# Reading a minibinder's interface with a DUF6924 protein

An exposed isoleucine stands out on one helix of this target, a DUF6924 domain-containing protein from Actinomycetes. It lies amid aspartates and glutamates, with a glycine-rich tail nearby.

Target: MNRIPSHDFPLAIRTDFSDDEAWDAFVAAMDEPDGGDDSVADVELFDDPAYRDLTSDELMQLLPEDYEDSFFVVVDGPALASPELPVLIVDLLHEPGRSFRVTAAELPEIEANLSISNMDFFDYADSVEEDGVFRGFPERGDASRALRGAGD

The starting binder has 89 residues in three helices: MKEERLARRLEFLERFDRDHQNAVLEALERGDDPGPRYLSTDEQEERFLKKVERLFKKFGLEEGLPEYRRYVREQFRRFRRELEEKRRR

Here is the predicted structure of the unmutated complex.
Amino acid sequence: MNRIPSHDFPLAIRTDFSDDEAWDAFVAAMDEPDGGDDSVADVELFDDPAYRDLTSDELMQLLPEDYEDSFFVVVDGPALASPELPVLIVDLLHEPGRSFRVTAAELPEIEANLSISNMDFFDYADSVEEDGVFRGFPERGDASRALRGAGD
Amino acid sequence: MKEERLARRLEFLERFDRDHQNAVLEALERGDDPGPRYLSTDEQEERFLKKVERLFKKFGLEEGLPEYRRYVREQFRRFRRELEEKRRR
């Protein structure tokens, strides 16, 4: 199994190839700006059947050697089986290998905040709903509580 | 237009960074210290600039990057000055 080629943005790696229509819906959701382009996740989609059914732990071993982002995304069977497209986010920085699910609608905010370290991985992972999916913070409109201090 | 798309992406990032910085400064004004992030402010600045550089490259607009980088560095310098001043009192 070859390493995934180098990319400039966090990888979103497809592992389920049983439903191309669902995959196309995910791709469209990544480009669907309902209020403008500010709702777009900056991810590199990796759609190669050679990586079918690999686990997040197996994929961690196949990331390019120069991969510098603090997380990656897995688009697997459970993600493509739900209209909310709850993809798996896998930590590489705070608690490597820890993961949680996030809806495609919430992914743009999470990608941006994790990419710039405005939030820590555990801020989201600790706020998933009972089914393990992050759909937003429970205190509606109080994002400042989720934004921790800027220690130097 | 690619310039407009880049600008909207940058505004999206700046909103989160600005909201974070303002929340920290407001907490310190109240006498609360929210504590450190996992990465330092210097490391956060470097990650912000890396994301910005990737976006400029994606849209093929790298000629505008040096001016925007200076803008970002000034915003982080201002934030550090305000942090230092509020923690000194």

Every complex here is a model, and every outcome is predicted from those models rather than measured. Each design is compared with the baseline, the best so far. Swapped residues are the binder's, and the partners they touch are the target's.

## 1. F12Y, V24T, G35W

On helix 1, Phe12 grazes Pro108 and Ala112, and Val24 rests on Gly149. Loop residue Gly35 pairs backbones with Gly149.

The design ranks about the same. The binder repositions, and Tyr12 meets Asp38, Ser39 and the Glu109 backbone while both other positions disengage. Gains and losses may cancel.

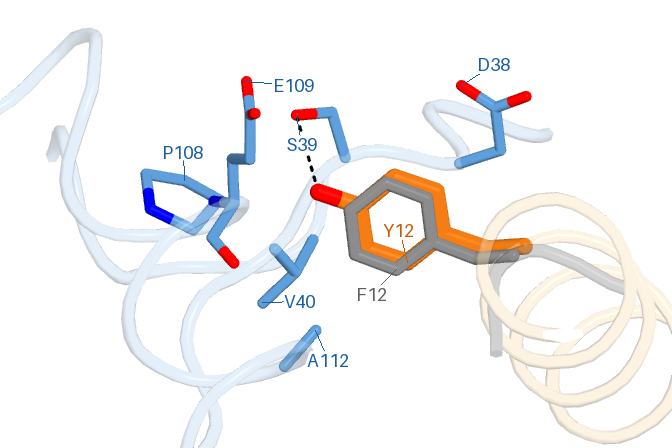
F12Y near target Asp38, Ser39 and Glu109, with the old side chain gray, the new one orange and the target blue. Dashes in these pictures mark polar contacts in a single prediction; the description keeps to bonds found in a majority of the models.

## 2. L55V, K57H, R87Q

On helix 2, Leu55 leans on Phe9 and Lys57 forms a salt bridge with Asp8. Arg87, on helix 3, skims the tail.

This ranks far worse. Val55 and His57 hardly reach their partners, and Gln87 makes no lasting contact. A shorter hydrophobic side chain and a lost charge plausibly loosen helix 2.

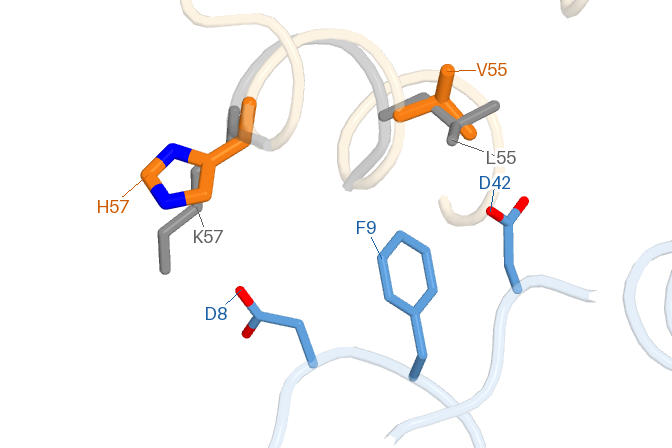
L55V and K57H beside target Asp8, Phe9 and Asp42.

## 3. D17E, R47E, R54F

Asp17, on helix 1, brushes Asn118. On helix 2, Arg47 lies against Ile116 and hydrogen-bonds to Ser117, while Arg54 contacts Asp8 and Phe9 and pairs with Asp69.

The result ranks far worse, and the model cannot place the binder reliably. Removing two positive charges and adding a negative one probably suits this acidic surface poorly.

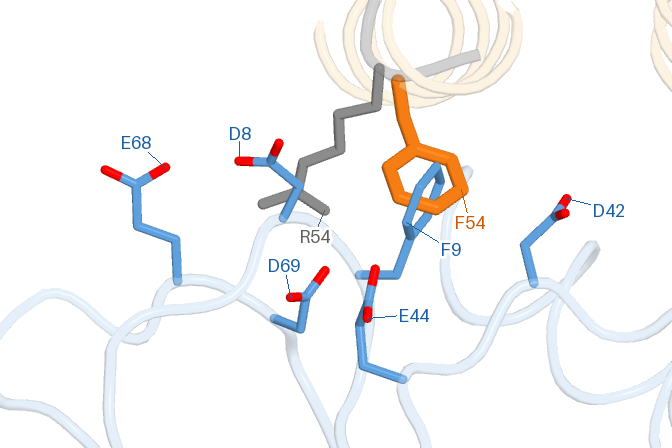
R54F laid onto the earlier pose, near target Asp8, Phe9, Glu68 and Asp69.

## 4. R37L, Y38F, R47V

In the loop, Arg37 forms a salt bridge with Asp120 and contacts Asn118, Met119 and the tail, while Tyr38 touches Leu93 and His94. Arg47 meets Ile116 and Ser117.

It ranks worse. In an altered pose, Leu37 finds only Leu147, Phe38 comes away, and Val47 keeps Ile116. Losing the arginine's polar contacts at 37 is a likely cost.

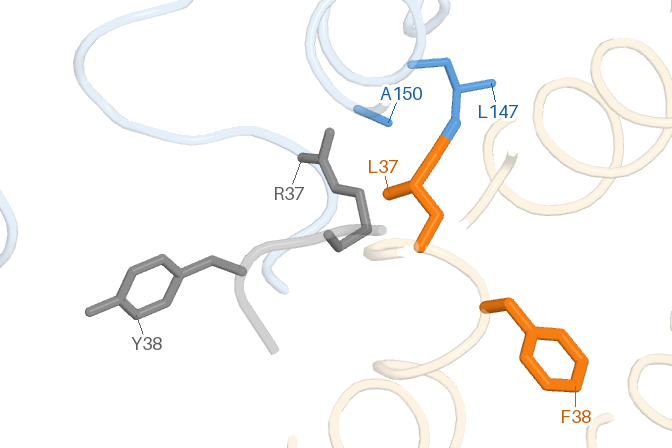
R37L and Y38F near target Leu147 and Ala150, with the old binder laid onto the new pose.

## 5. D33P, Q44L, R47A

Loop residue Asp33 has no regular partner. On helix 2, Gln44 grazes Ile116 and Ser117, the residues Arg47 also contacts.

This one ranks better and becomes the baseline. Leu44 settles against Ser117 and Ala150, Ala47 retains Ile116, and Pro33 stays clear. Binder His20 gains a hydrogen bond to Asn118. A compact nonpolar face may fit here more closely, though no swap can be credited alone.

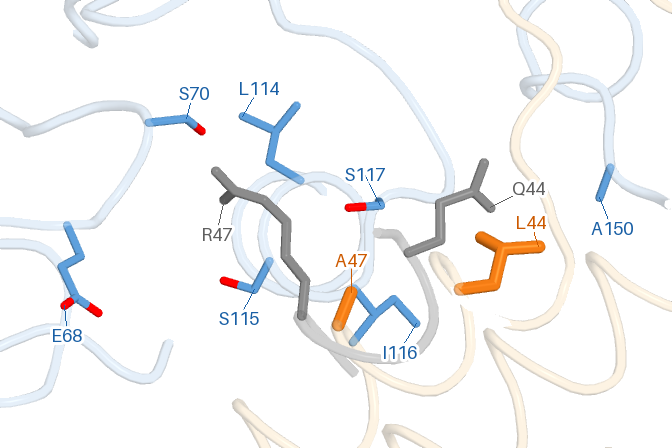
R47A and Q44L around target Ile116, Ser117 and Ala150.

## 6. R37D, T41H, R87Q

Arg37 now pairs with Asp120 and Asp123 and lies against Phe122. Thr41, on helix 2, hydrogen-bonds to Asp152, and Arg87 skims the tail.

The trio ranks worse. The binder moves, and none of the new residues holds a contact. Aspartate at 37 would face like charges, and histidine may not reproduce threonine's close fit to the tail.

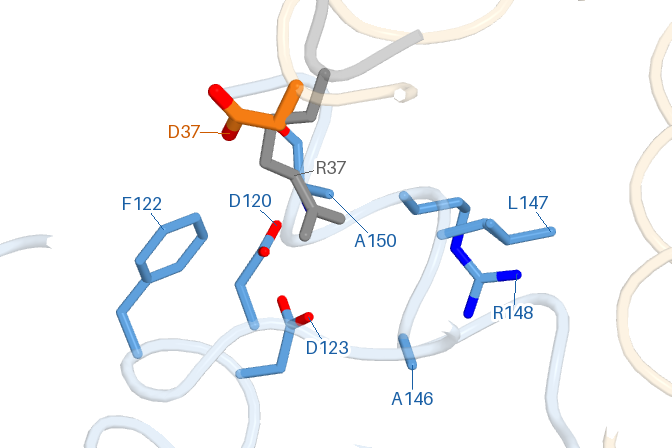
R37D near target Asp120, Phe122 and Asp123.

## 7. R5I, L44V, L55M

Arg5, on helix 1, is away from the interface. Leu44 sits against Ser117 and Ala150, and Leu55 against Phe9.

The design ranks far worse. Ile5 remains uninvolved, Val44 only brushes Ile116, and Met55 hardly meets Phe9 or Asp42. All three are hydrophobic, so shape and reach probably matter at 44, 55 or both.

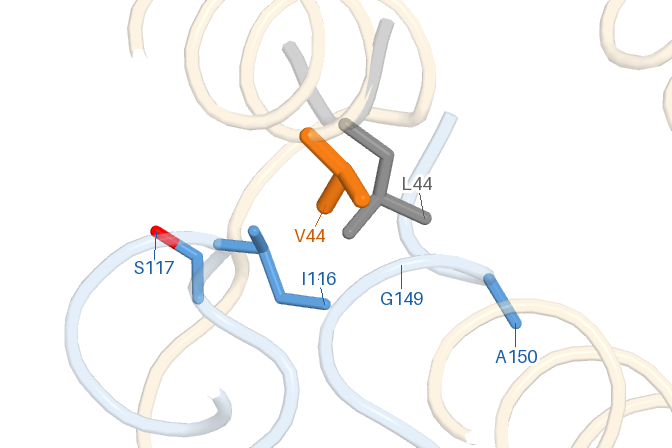
L44V near target Ile116, Ser117 and Ala150.

## 8. A23E, R37G, L44F

Ala23, on helix 1, lightly touches Leu147. Arg37 engages Asp120 and Asp123, and Leu44 spans Ser117 and Ala150.

Together these rank far worse. The binder sits differently, with Glu23 free, Gly37 nearly detached and Phe44 on Ile116. Glycine cannot supply salt bridges, and the aromatic ring may not fit leucine's space.

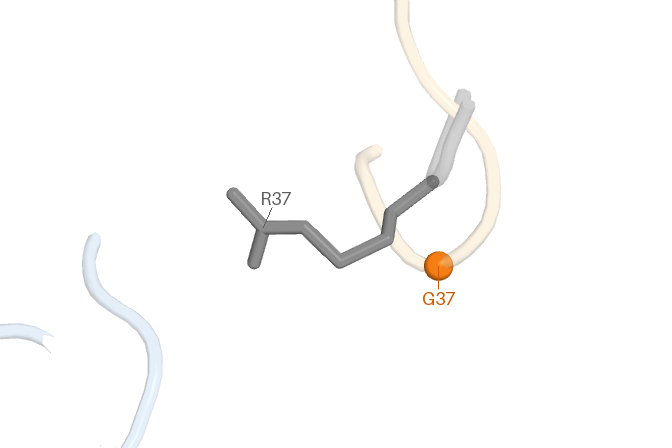
R37G with the old binder laid onto the new pose, and no target residue close enough to draw.

## 9. L39I, A47P, K51F

Loop residue Leu39 rests on Arg148 and pairs backbones with Gly149 and Gly151. On helix 2, Ala47 and Lys51 touch Ile116, and Lys51 forms salt bridges with Asp42 and Glu111.

This also ranks far worse. The pose changes and Ile39 releases the tail. Pro47 and Phe51 still touch Ile116, but proline may distort the helix, and phenylalanine leaves the acids without their partner.

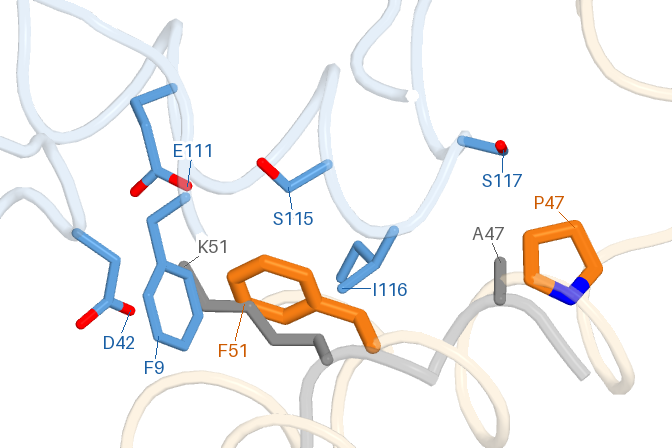
K51F and A47P among target Asp42, Glu111 and Ile116.

## 10. A23V, A47L, K51H

Ala23 grazes Leu147, Ala47 touches Ile116, and Lys51 reaches Asp42 and Glu111.

The combination ranks far worse. Val23 gains packing with Ala143 and Leu147, but Leu47 only skims its neighbors. His51 hydrogen-bonds to Asp42 without restoring the salt bridges. As in design 9, the missing lysine charge is a suspect.

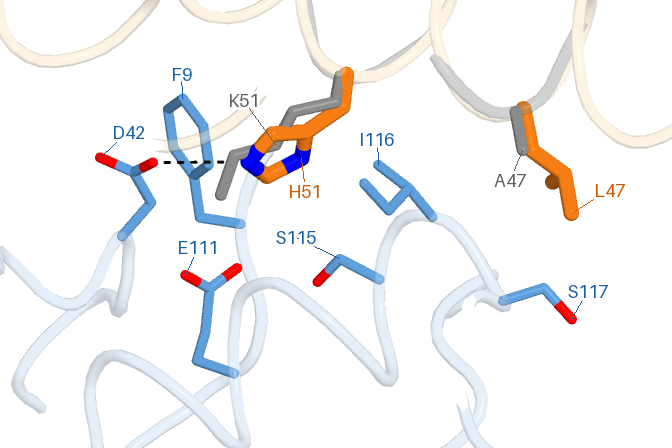
K51H and A47L near target Asp42, Glu111 and Ile116.

## 11. D17Q

Asp17 makes only glancing contact with Ile116 and Asn118.

The ranking is essentially unchanged. Gln17 is just as peripheral, which suggests the charge here matters little.

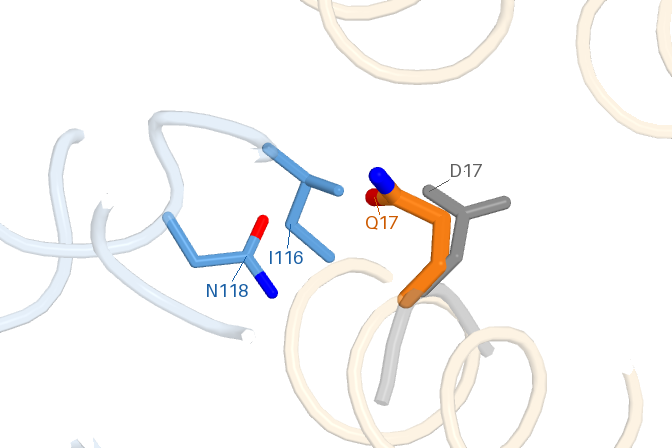
D17Q beside target Ile116 and Asn118.

## 12. H20A

His20, on helix 1, nestles against Asn118 and Leu147, hydrogen-bonding to Asn118 and the Arg148 backbone.

On its own, this swap ranks worse. Ala20 scarcely reaches Asn118 or Leu147, and binder Arg37 and Tyr38 lose some tail contacts. The histidine ring probably helps hold the tail beside the target's body.

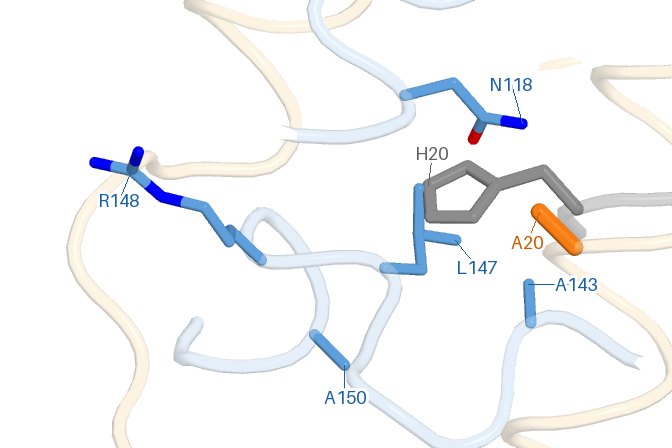
H20A near target Asn118, Leu147 and Arg148.

## 13. F12Y, S40P, L83I

Phe12 now lies against Asp38 and Pro108. Ser40 in the loop and Leu83 on helix 3 both brush the tail.

The design ranks level with the baseline. Tyr12 meets Ser39, while Pro40 and Ile83 stay clear. Binder His20 loses hydrogen bonds at no evident cost, so its packing may matter more.

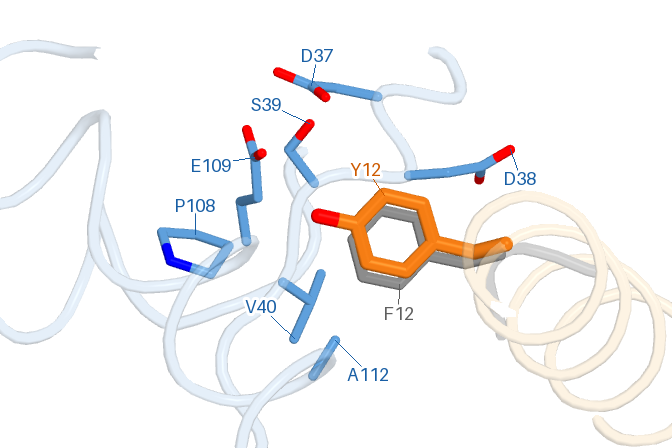
F12Y among target Asp38, Ser39 and Pro108.

## 14. F16L

Phe16, on helix 1, contacts Glu109, Ala112 and Asn113, and its backbone hydrogen-bonds to Asn118.

Leucine ranks better and joins the baseline. It keeps the backbone bond but sheds the ring's packing, while binder Phe12 gains Ala112. A smaller residue may let the helix seat more comfortably, though the contacts alone don't explain the gain.

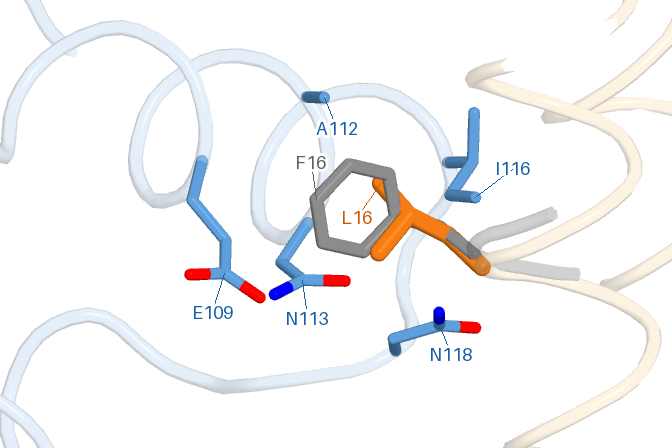
F16L near target Glu109, Ala112, Asn113 and Asn118.

## 15. E11R, E26D, A27R

Glu11, Glu26 and Ala27 all lie on helix 1 without a consistent target partner.

This design ranks better, and all three swaps carry forward. Arg11 forms a salt bridge with Asp38, Arg27 hydrogen-bonds to the backbones of Ser144, Leu147 and Arg148, and Asp26 stays free. The long, positive side chains probably extend the interface at both ends, although neither is tested alone.

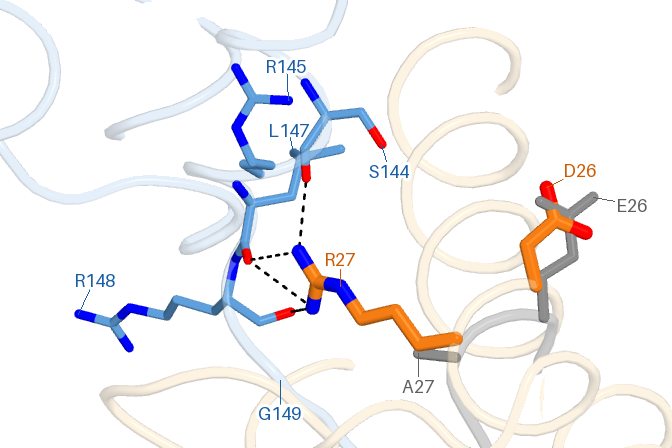
A27R and E26D near target Ser144, Leu147 and Arg148.

## 16. R54K

Arg54 lies against Asp8 and Phe9, hydrogen-bonds to the Asp8 backbone, and pairs with Glu68 and Asp69.

Lysine ranks about the same. It loses the salt bridges but keeps the rest, so a long, positive side chain may be enough.

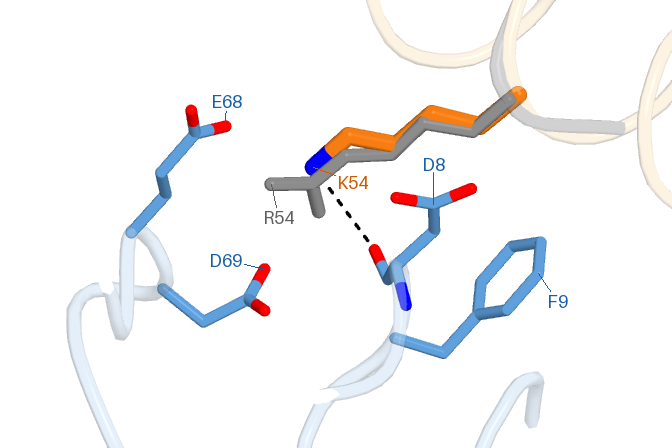
R54K among target Asp8, Phe9, Glu68 and Asp69.

## 17. S40H

Ser40 has only passing contact with Gly151 and Asp152.

The swap leaves the ranking about where it was. His40 holds no contact, so, as with proline, this position seems to contribute little through its side chain.

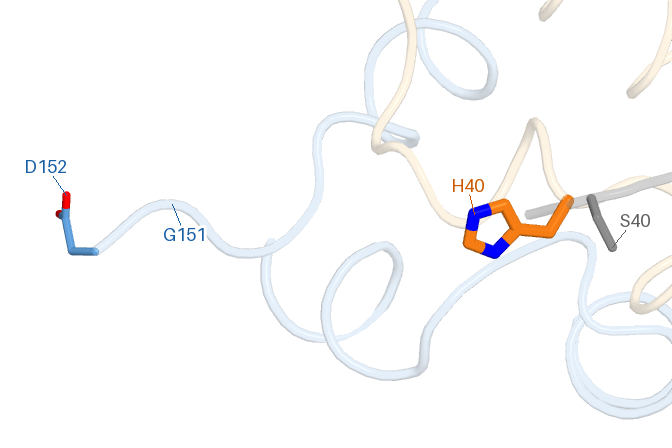
S40H beside target Gly151 and Asp152.

## 18. L39E

Leu39 rests on Arg148, with its backbone bonded to Gly149 and Gly151.

Glutamate ranks worse. Despite the nearby target arginine, Glu39 finds no stable partner, and the binder shifts. Isoleucine also lost these contacts, so leucine's particular shape may position the backbone for pairing.

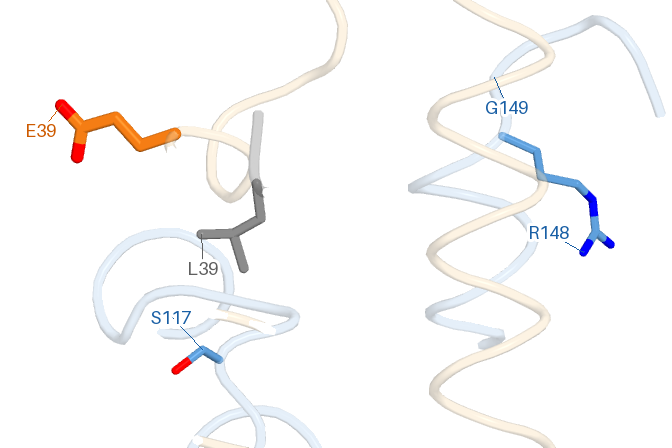
L39E near target Ser117, Arg148 and Gly149.

## What this target wants

The best design is number 15, carrying E11R, F16L, E26D, A27R, D33P, Q44L and R47A. It ranks far better than the start, and its predicted interface is confident.

Final binder: MKEERLARRLRFLERLDRDHQNAVLDRLERGDPPGPRYLSTDELEEAFLKKVERLFKKFGLEEGLPEYRRYVREQFRRFRRELEEKRRR

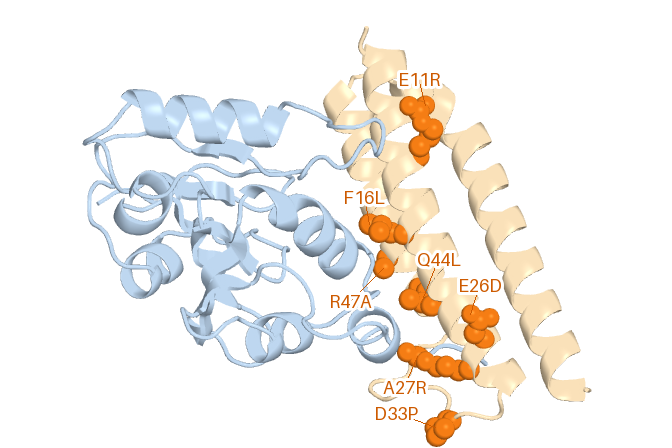
The final complex, with the target pale blue, the binder pale orange and changed side chains as orange spheres.

Along binder helix 2, the predictions favor nonpolar residues flanked by positive ones. Leu44, Ala47 and Phe48 cover target Ile116 and Ser117, and Leu55 meets target Phe9. Binder Lys51 pairs with target Asp42 and Glu111, Lys57 pairs with Asp8, and position 54 accepts arginine or lysine. Most evidence here comes from combined swaps, so individual contributions remain uncertain.

Around the target's tail, the predictions favor binder His20 and Leu39, each supported by a single swap, alongside Thr41 at target Asp152 and Arg37 at target Asp120 and Asp123. On helix 1, they favor leucine over phenylalanine at 16 and arginines at 11 and 27. Position 12 appears to accept either phenylalanine or tyrosine, and 17 and 40 tolerate some variety.

For predicted binding, avoid stripping positive charge from 37 or 51, trimming His20 to alanine, or putting glutamate at 39. Be wary, too, of treating hydrophobic residues as interchangeable, since every design that replaces the leucine at 39, 44 or 55 ranks worse.